Scientist: The target is a metal-sensitive transcriptional regulator from Bacillales incertae sedis, possibly just one domain of it, and the binder is a 67-residue minibinder.

Target: MDEQRNLNPPVASTGADPRPDRVAPEAGEAGALTCHLPSGRRGKISPQLRRDLERRMNRIEGQVRGIKGMIDAGAYCDDILHQITAAQNALSAVARLILESHIRTCVIPRLKEDDPDILEEFLRTVRAMMRTGV

Starting binder: NLKEILIEELEELVEELDENIEELAEEAEDVAGDDVADAIIIAEKNPPKGLSRLLKGFIKTLKAMMQ

A model of the two together, with the target as the first chain:
């Protein structure tokens, strides 16, 4: 996996896959793991939470699509703003559920293993959430 | 140790969140005395209390781990 691809734009201009029809999740990891611990142990999101998150995101997609339809139809702006607010609240709830899971499955275990990187990583995330009003 | 440092940092962030929540509530009260519509708008913009509550629970967990 080339993590620096996003940070090295010169490769993106000519390095576009000549075969884009092939799904290439460059990570051979089945995506079952959400956190890699220094001990080699791994934390993961429960199947129940994953299903709940997918359901919530599906509903939010519908809300956004509905907002777009209201704009196209020339709906009253106050009504559109109320729908935007509802979508924002739903997305904030998703963010908090993910943060709670991250704490249980990644942050606490990494703290128990004295991972030196977790402190600033987690605080940076929390501070970003504070700036957006989550 | 990392847990102690994190507790201190999180307590500071929670205080900042709670102060912002209180400031918005005070502004809503002042405006509500003069204009109810503005008080509703200010209350709707109050930072989510959900993050403060979540972080307070995490701090409690960290302190229990140090026991």

How does the binder sit?

Colleague: It lays two helices against the target. On the first, binder L6, L10, L13 and L17 meet a hydrophobic stretch running from target L111 to M130, while binder E9 forms a salt bridge with target R127. On the second, L51, L54, L55, F58 and M65 add packing, with F58 against target I103, V107, I108 and F122. All structures here are computed, and each outcome is inferred from how a model rates the predicted interface, not from measurement.

Scientist: The starting design is our baseline. What comes of changing binder L to F at position 2 and L to K at position 54?

Colleague: Predicted affinity falls. In the baseline, L2 sits in a loop against target D114, and L54 rests on target R96, L99 and E100. The variant cannot be placed reliably. Lysine may suit L99 poorly, but either replacement could be responsible.

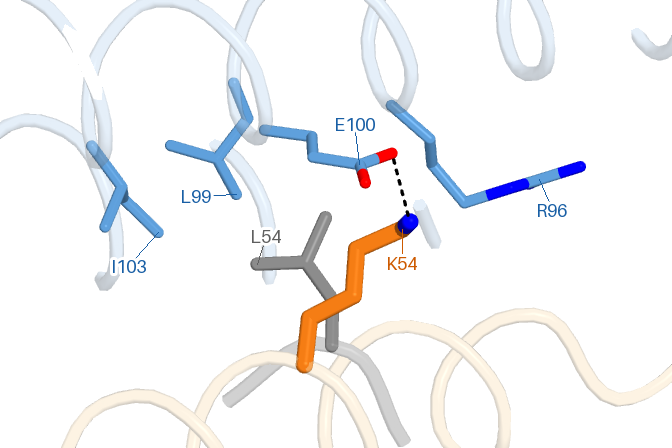
Binder L to K at position 54 near target R96, L99, E100 and I103, with the old side chain gray, the new one orange and target residues blue. Here and below, any dashes link polar atoms that lie close in one sampled model; the description keeps to bonds found in a majority of the models.

Scientist: What about E to Q at position 16 with L to A at position 54?

Colleague: That is less likely to bind, by the model. Binder E16 lies against target M130, and glutamine keeps its size, whereas alanine removes most of L54's packing surface. That makes alanine the likelier cause, though the variant's placement is too uncertain to tell.

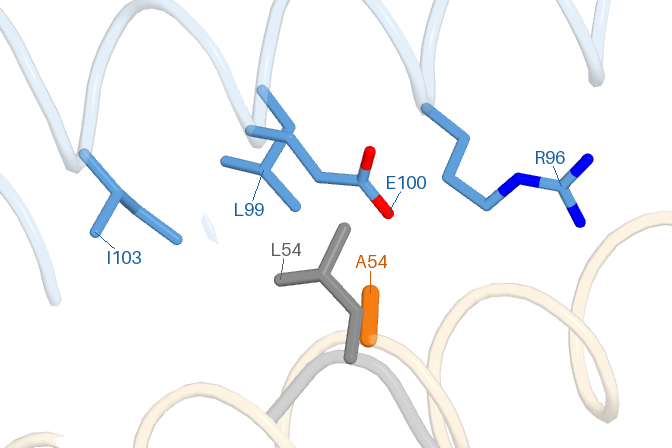
Binder L to A at position 54, with target R96, L99, E100 and I103.

Scientist: And E to D at position 9 with E to N at position 16?

Colleague: The pair is computed to be unfavorable. Both side chains shorten, which could leave them out of reach of target L123 and R127 at position 9, and M130 at position 16. No dependable arrangement emerges to confirm it.

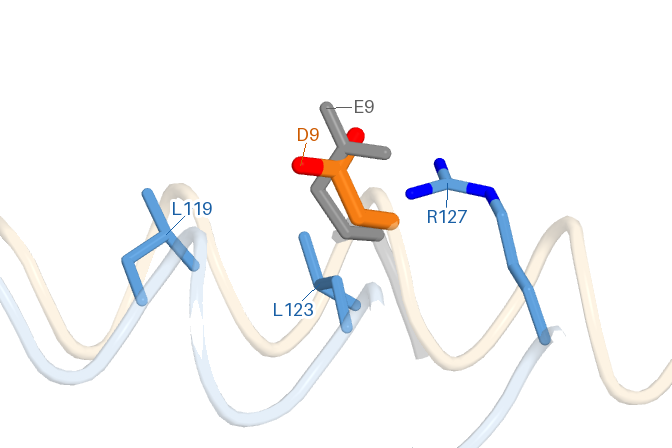
Binder E to D at position 9, with target L119, L123 and R127.

Scientist: Next come A to T at position 39 and P to N at position 47.

Colleague: Predicted affinity rises, and this becomes the baseline. Neither original residue holds a steady contact, nor does T39, while N47 only grazes target R96. The contacts explain little. Removing a proline may ease the second helix, but that is an inference.

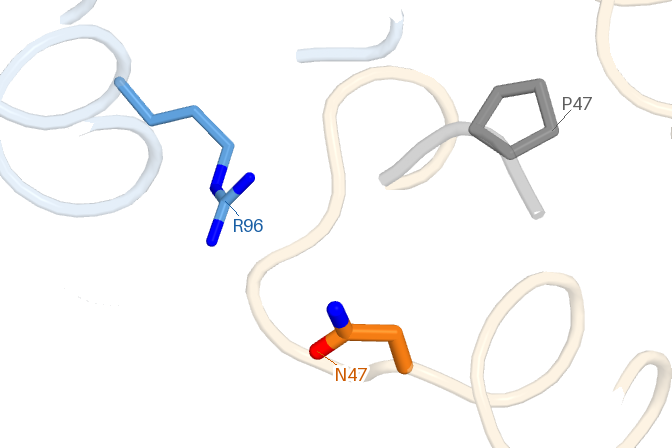
Binder P to N at position 47 beside target R96, with the old binder laid onto the new pose.

Scientist: How do L to F at position 2 and L to E at position 10 fare?

Colleague: They are expected to reduce affinity. Binder L2 meets target D114, and L10 meets target F122. The model cannot settle the variant's position, but a charge against that aromatic ring would plausibly be costly. Phenylalanine at position 2 may contribute too.

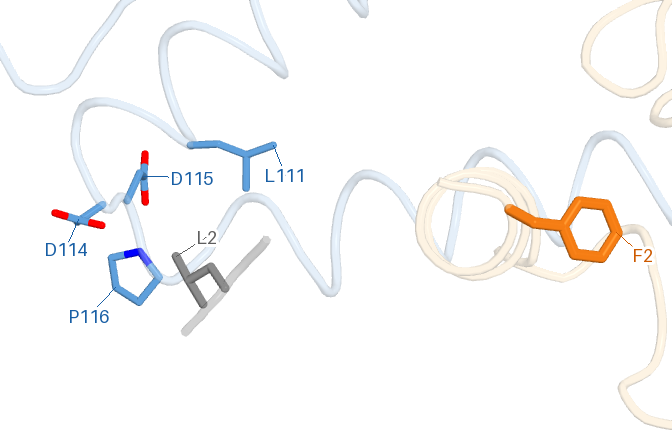
Binder L to F at position 2, laid onto the earlier design's pose, with target L111, D114, D115 and P116.

Scientist: What about K to F at position 49 and L to N at position 62?

Colleague: Predicted affinity falls steeply, with no trustworthy placement. Binder K49 hydrogen-bonds to target R96 through its backbone, which phenylalanine could also do, and L62 merely brushes target L111. Those contacts hardly explain the drop. Perhaps losing leucine weakens the binder's own core.

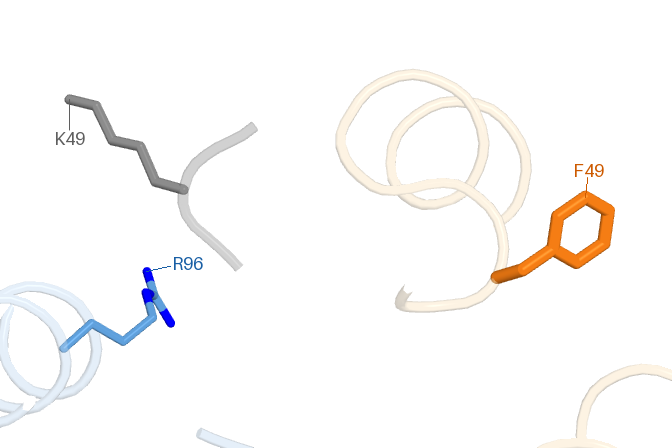
Binder K to F at position 49, laid onto the earlier design's pose, beside target R96.

Scientist: Suppose we take L to I at position 17 and F to M at position 58.

Colleague: That is predicted to be damaging. Binder I17 still meets target M130. M58 keeps target I103, V107 and F122 but loses I108, while binder L10 leaves F122 and L54 leaves L99. Binder L13 gains target V126, yet methionine seems to fill the hydrophobic patch less fully than a ring.

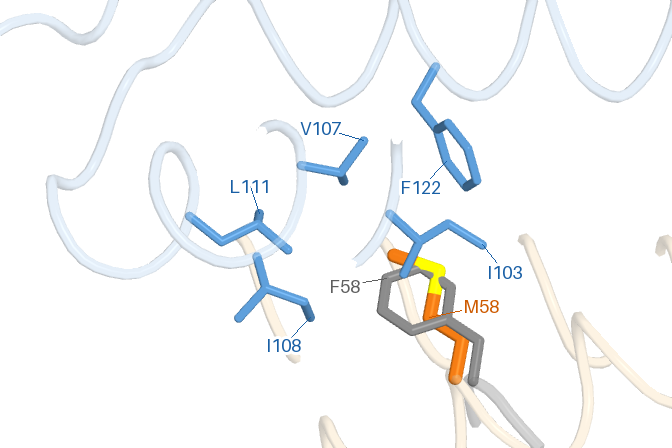
Binder F to M at position 58, with target I103, V107, I108, L111 and F122.

Scientist: The next step has A to G at position 43, G to A at position 50 and G to R at position 57.

Colleague: It is much more likely to bind, by the model, and becomes the baseline. Binder A50 packs against target R96, which glycine only skimmed. R57 makes a salt bridge with target E100 where there was no steady contact, and G43 lightly touches target N89. Binder N47 gains a hydrogen bond to N89 and L13 gains V126, though L10 loses its packing on F122. Replacing two glycines may also steady the helix, but no single replacement can take the credit.

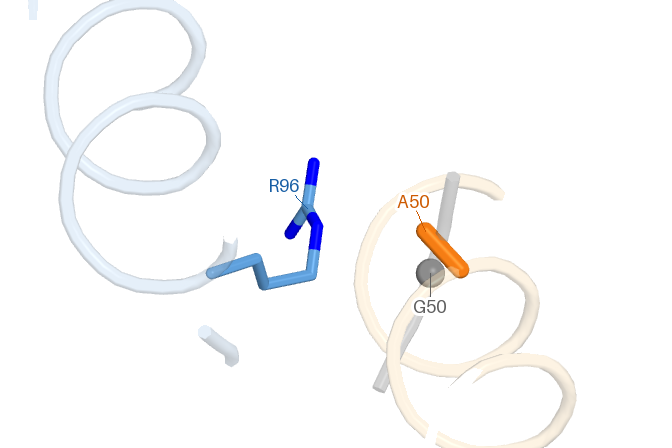
Binder G to A at position 50, beside target R96.

Scientist: What follows from L to K at position 6 and N to D at position 47?

Colleague: Together they are computed to be strongly unfavorable. Binder K6 loses target L111 and lies against L119, E120 and L123. N47 hydrogen-bonds to target N89, R96 and the G133 backbone and packs on V134, whereas D47 just grazes R96, perhaps because aspartate lacks the amide's hydrogen-bond donor. The binder shifts, and a new salt bridge from its K3 to target D114 does not compensate.

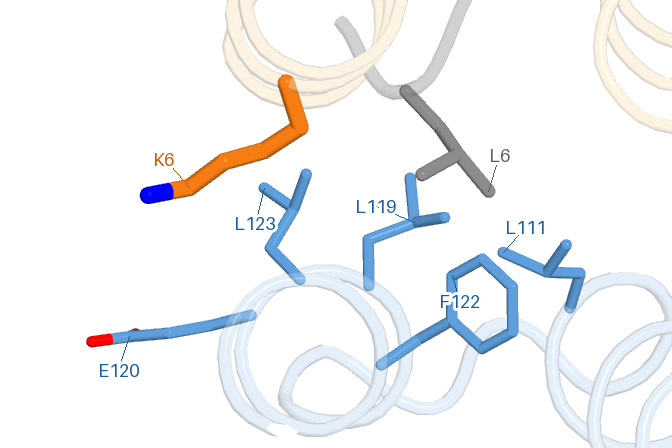
Binder L to K at position 6, with target L111, L119, E120, F122 and L123.

Scientist: How about A to S at position 50, F to H at position 58 and T to V at position 61?

Colleague: Predicted affinity falls sharply, and the variant has no reliable position. In the baseline, A50 meets target R96 and T61 brushes target I108. My main suspect is histidine, which is smaller and more polar than the phenylalanine in that hydrophobic patch.

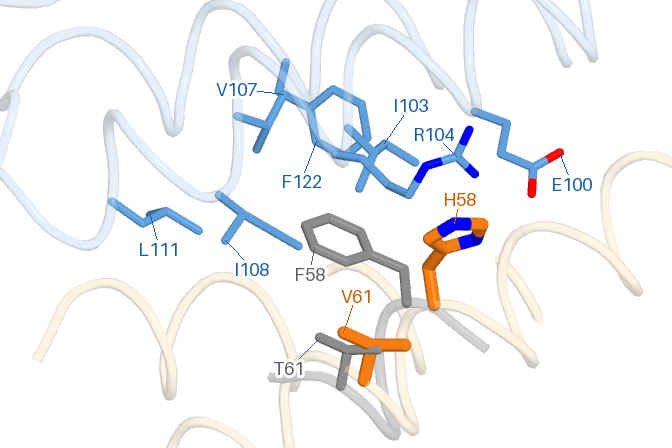
Binder F to H at position 58 and T to V at position 61, with target E100, I103, R104, V107, I108, L111 and F122.

Scientist: And K to T at position 3 with E to K at position 44?

Colleague: These are predicted to be advantageous and carry forward into the baseline. Binder position 3 touches target L111 only lightly before and after, and position 44 has no steady contact either way. The contacts do not explain the gain.

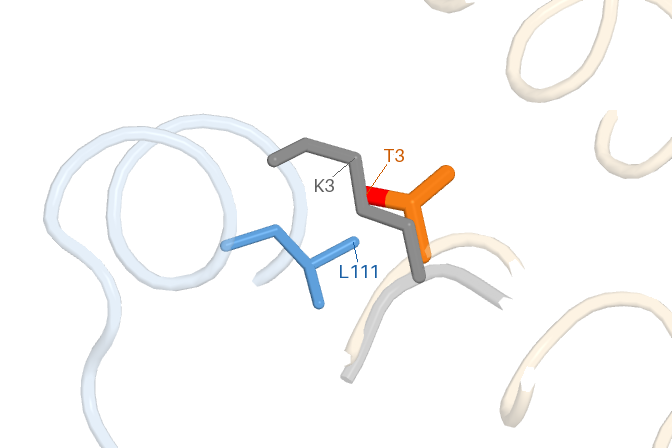
Binder K to T at position 3, beside target L111.

Scientist: What do I to T at position 40 and N to H at position 46 do?

Colleague: They are expected to reduce affinity. Binder position 40 stays off the interface. H46 gains a hydrogen bond to target N89, but binder N47 loses its bonds to N89 and R96, and V36 leaves target D78. Histidine may be competing with a more useful neighbor.

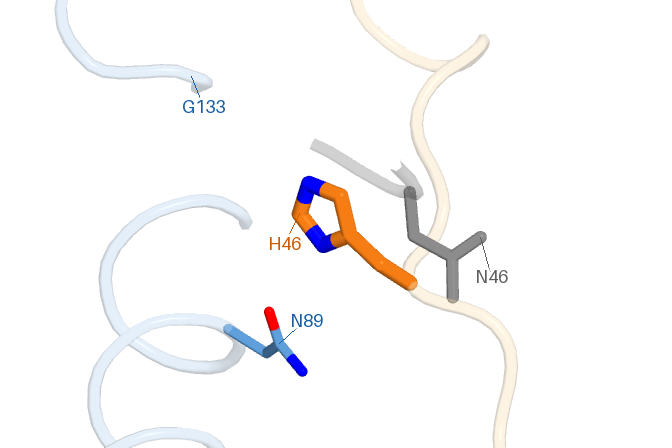
Binder N to H at position 46, with target N89 and G133.

Scientist: Now take N to E at position 47, A to E at position 50 and F to A at position 58.

Colleague: The variant is less likely to bind, by the model. Binder E47 makes a salt bridge with target R96 and rests on N89, but loses asparagine's links to G133 and V134. E50 still packs on R96, while A58 keeps only target I103. Charge pairing apparently cannot offset those losses.

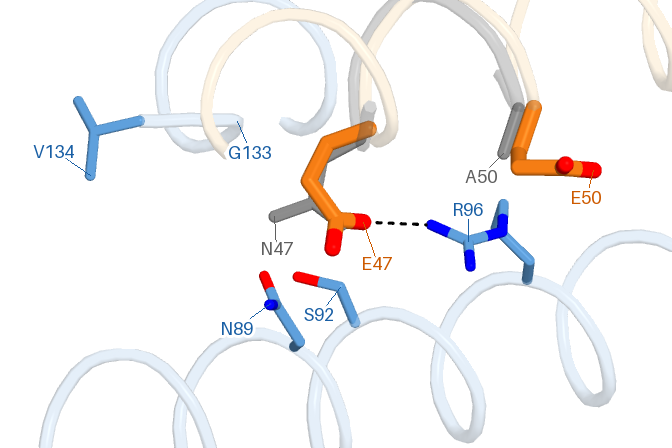
Binder N to E at position 47 and A to E at position 50, with target N89, S92, R96, G133 and V134.

Scientist: What about L to I at position 2 and I to E at position 5?

Colleague: Both together are predicted to be tolerated, with little change, so the baseline stays. Binder I2 trades packing on target D114 for light touches on L111, D115, P116 and L119. E5 still rests on target L119, presumably through its carbon stem.

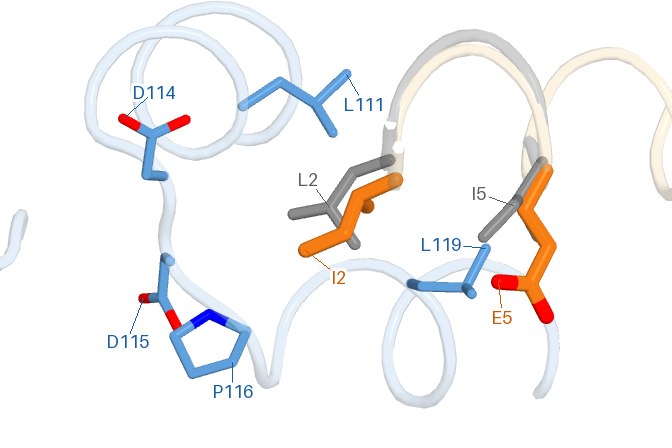
Binder L to I at position 2 and I to E at position 5, with target L111, D114, D115, P116 and L119.

Scientist: Then L to Q at position 6, L to V at position 13 and T to E at position 61?

Colleague: That is predicted to be severely damaging. Binder Q6 keeps target L119 but loses L111 and L123, and the shorter V13 loses V126. The salt bridge from binder E9 to target R127 also goes. E61 packs on target I108 and some leucines find new partners, but the first helix appears to lose its grip.

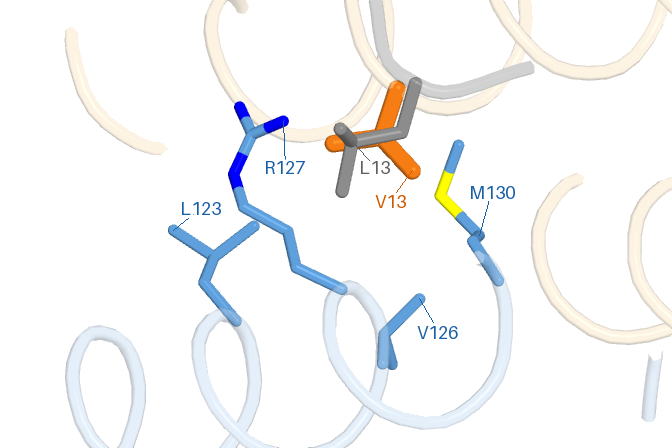
Binder L to V at position 13, with target L123, V126, R127 and M130.

Scientist: How does L to G at position 2 with L to M at position 10 compare?

Colleague: Predicted affinity falls. Binder M10 packs on target F122 and L123, which leucine now only brushes, but G2 gives up D114 and just skims L119. Losing the side chain at position 2 may outweigh the added packing.

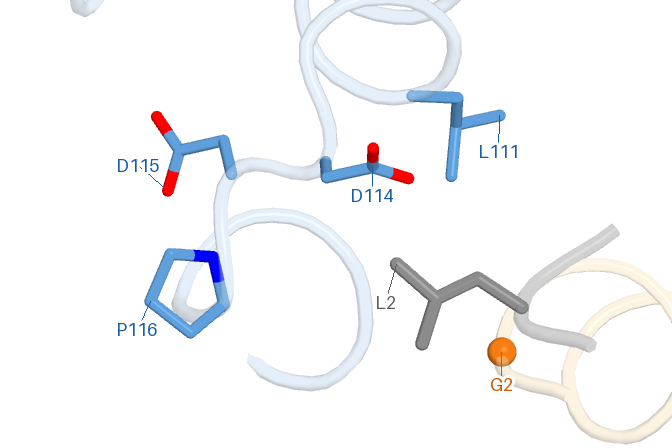
Binder L to G at position 2, with target L111, D114, D115 and P116.

Scientist: And I to E at position 5 with D to G at position 34?

Colleague: Predicted affinity is essentially unchanged, and the baseline holds. Binder E5 again meets target L119, while loop position 34 has no steady contact before or after. Binder T39 gains a hydrogen bond to target H82 without evident benefit.

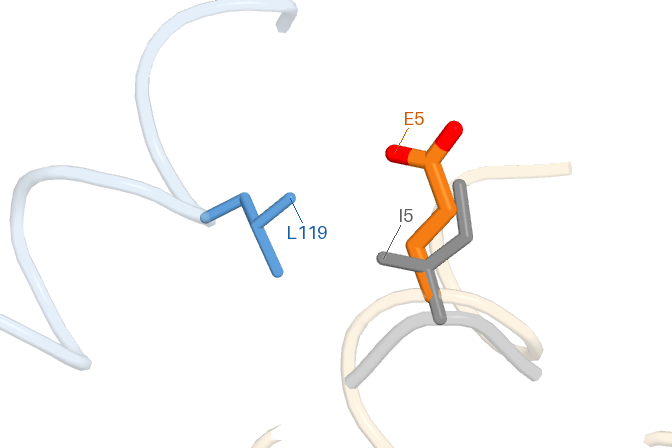
Binder I to E at position 5, beside target L119.

Scientist: What happens with L to A at position 54 and F to W at position 58?

Colleague: They are expected to reduce affinity greatly. Binder A54 loses target R96 and L99. W58 keeps I103 but leaves V107, I108 and F122 for L99 and E100, as though the larger ring turns toward the vacated space. Binder N47 also loses its bond to R96.

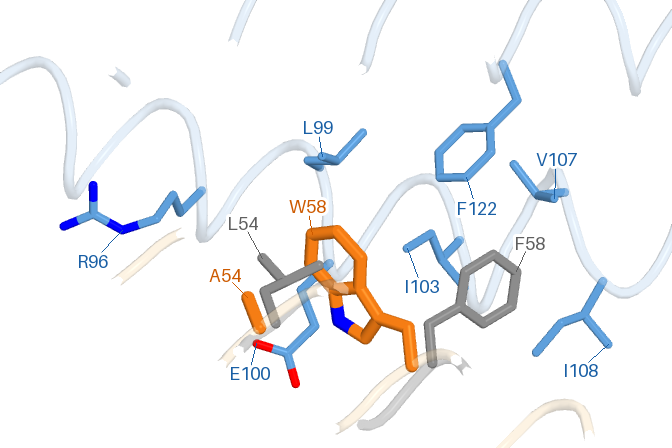
Binder F to W at position 58 and L to A at position 54, with target R96, L99, E100, I103, V107, I108 and F122.

Scientist: Which design is best overall?

Colleague: The one carrying T3, T39, G43, K44, N47, A50 and R57. It has a confidently modelled interface and is computed to be far more favorable than the start.

Final binder: NLTEILIEELEELVEELDENIEELAEEAEDVAGDDVADTIIIGKKNNPKALSRLLKRFIKTLKAMMQ

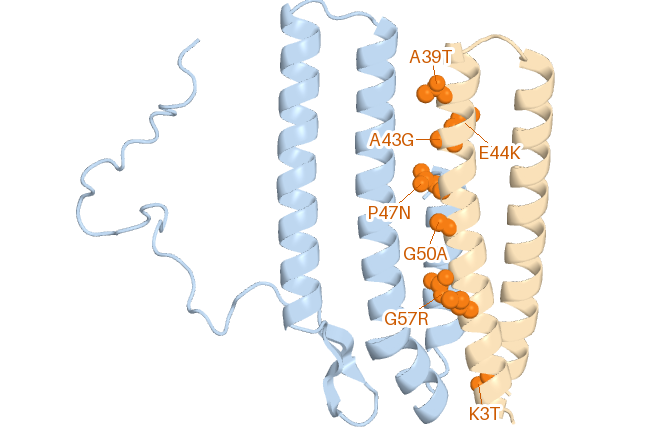
The final complex, with the target pale blue, the binder pale orange and side chains that differ from the start as orange spheres.

Scientist: So what does this target want from a binder?

Colleague: The predictions favor hydrophobic packing bordered by well-placed polar contacts, though replacements always come in groups, so individual roles are inferred. They favor phenylalanine at binder position 58 against target I103, V107, I108 and F122, and leucines at 6, 13 and 54 against target L111, L119, L123, V126 and L99. Binder L17, L51, L55 and M65 extend that surface.

At the border, they favor asparagine at binder position 47 for target N89, R96 and G133, alanine at 50 against R96, arginine at 57 facing E100, and glutamate at 9 facing R127. Position 5 accepts glutamate, and position 2 seems to prefer leucine or isoleucine. Avoid polar residues at 6, smaller ones at 13 or 54, acids at 47, and methionine, histidine, alanine or tryptophan at 58. A new salt bridge or hydrogen bond is not predicted to help here when it comes at the expense of those contacts.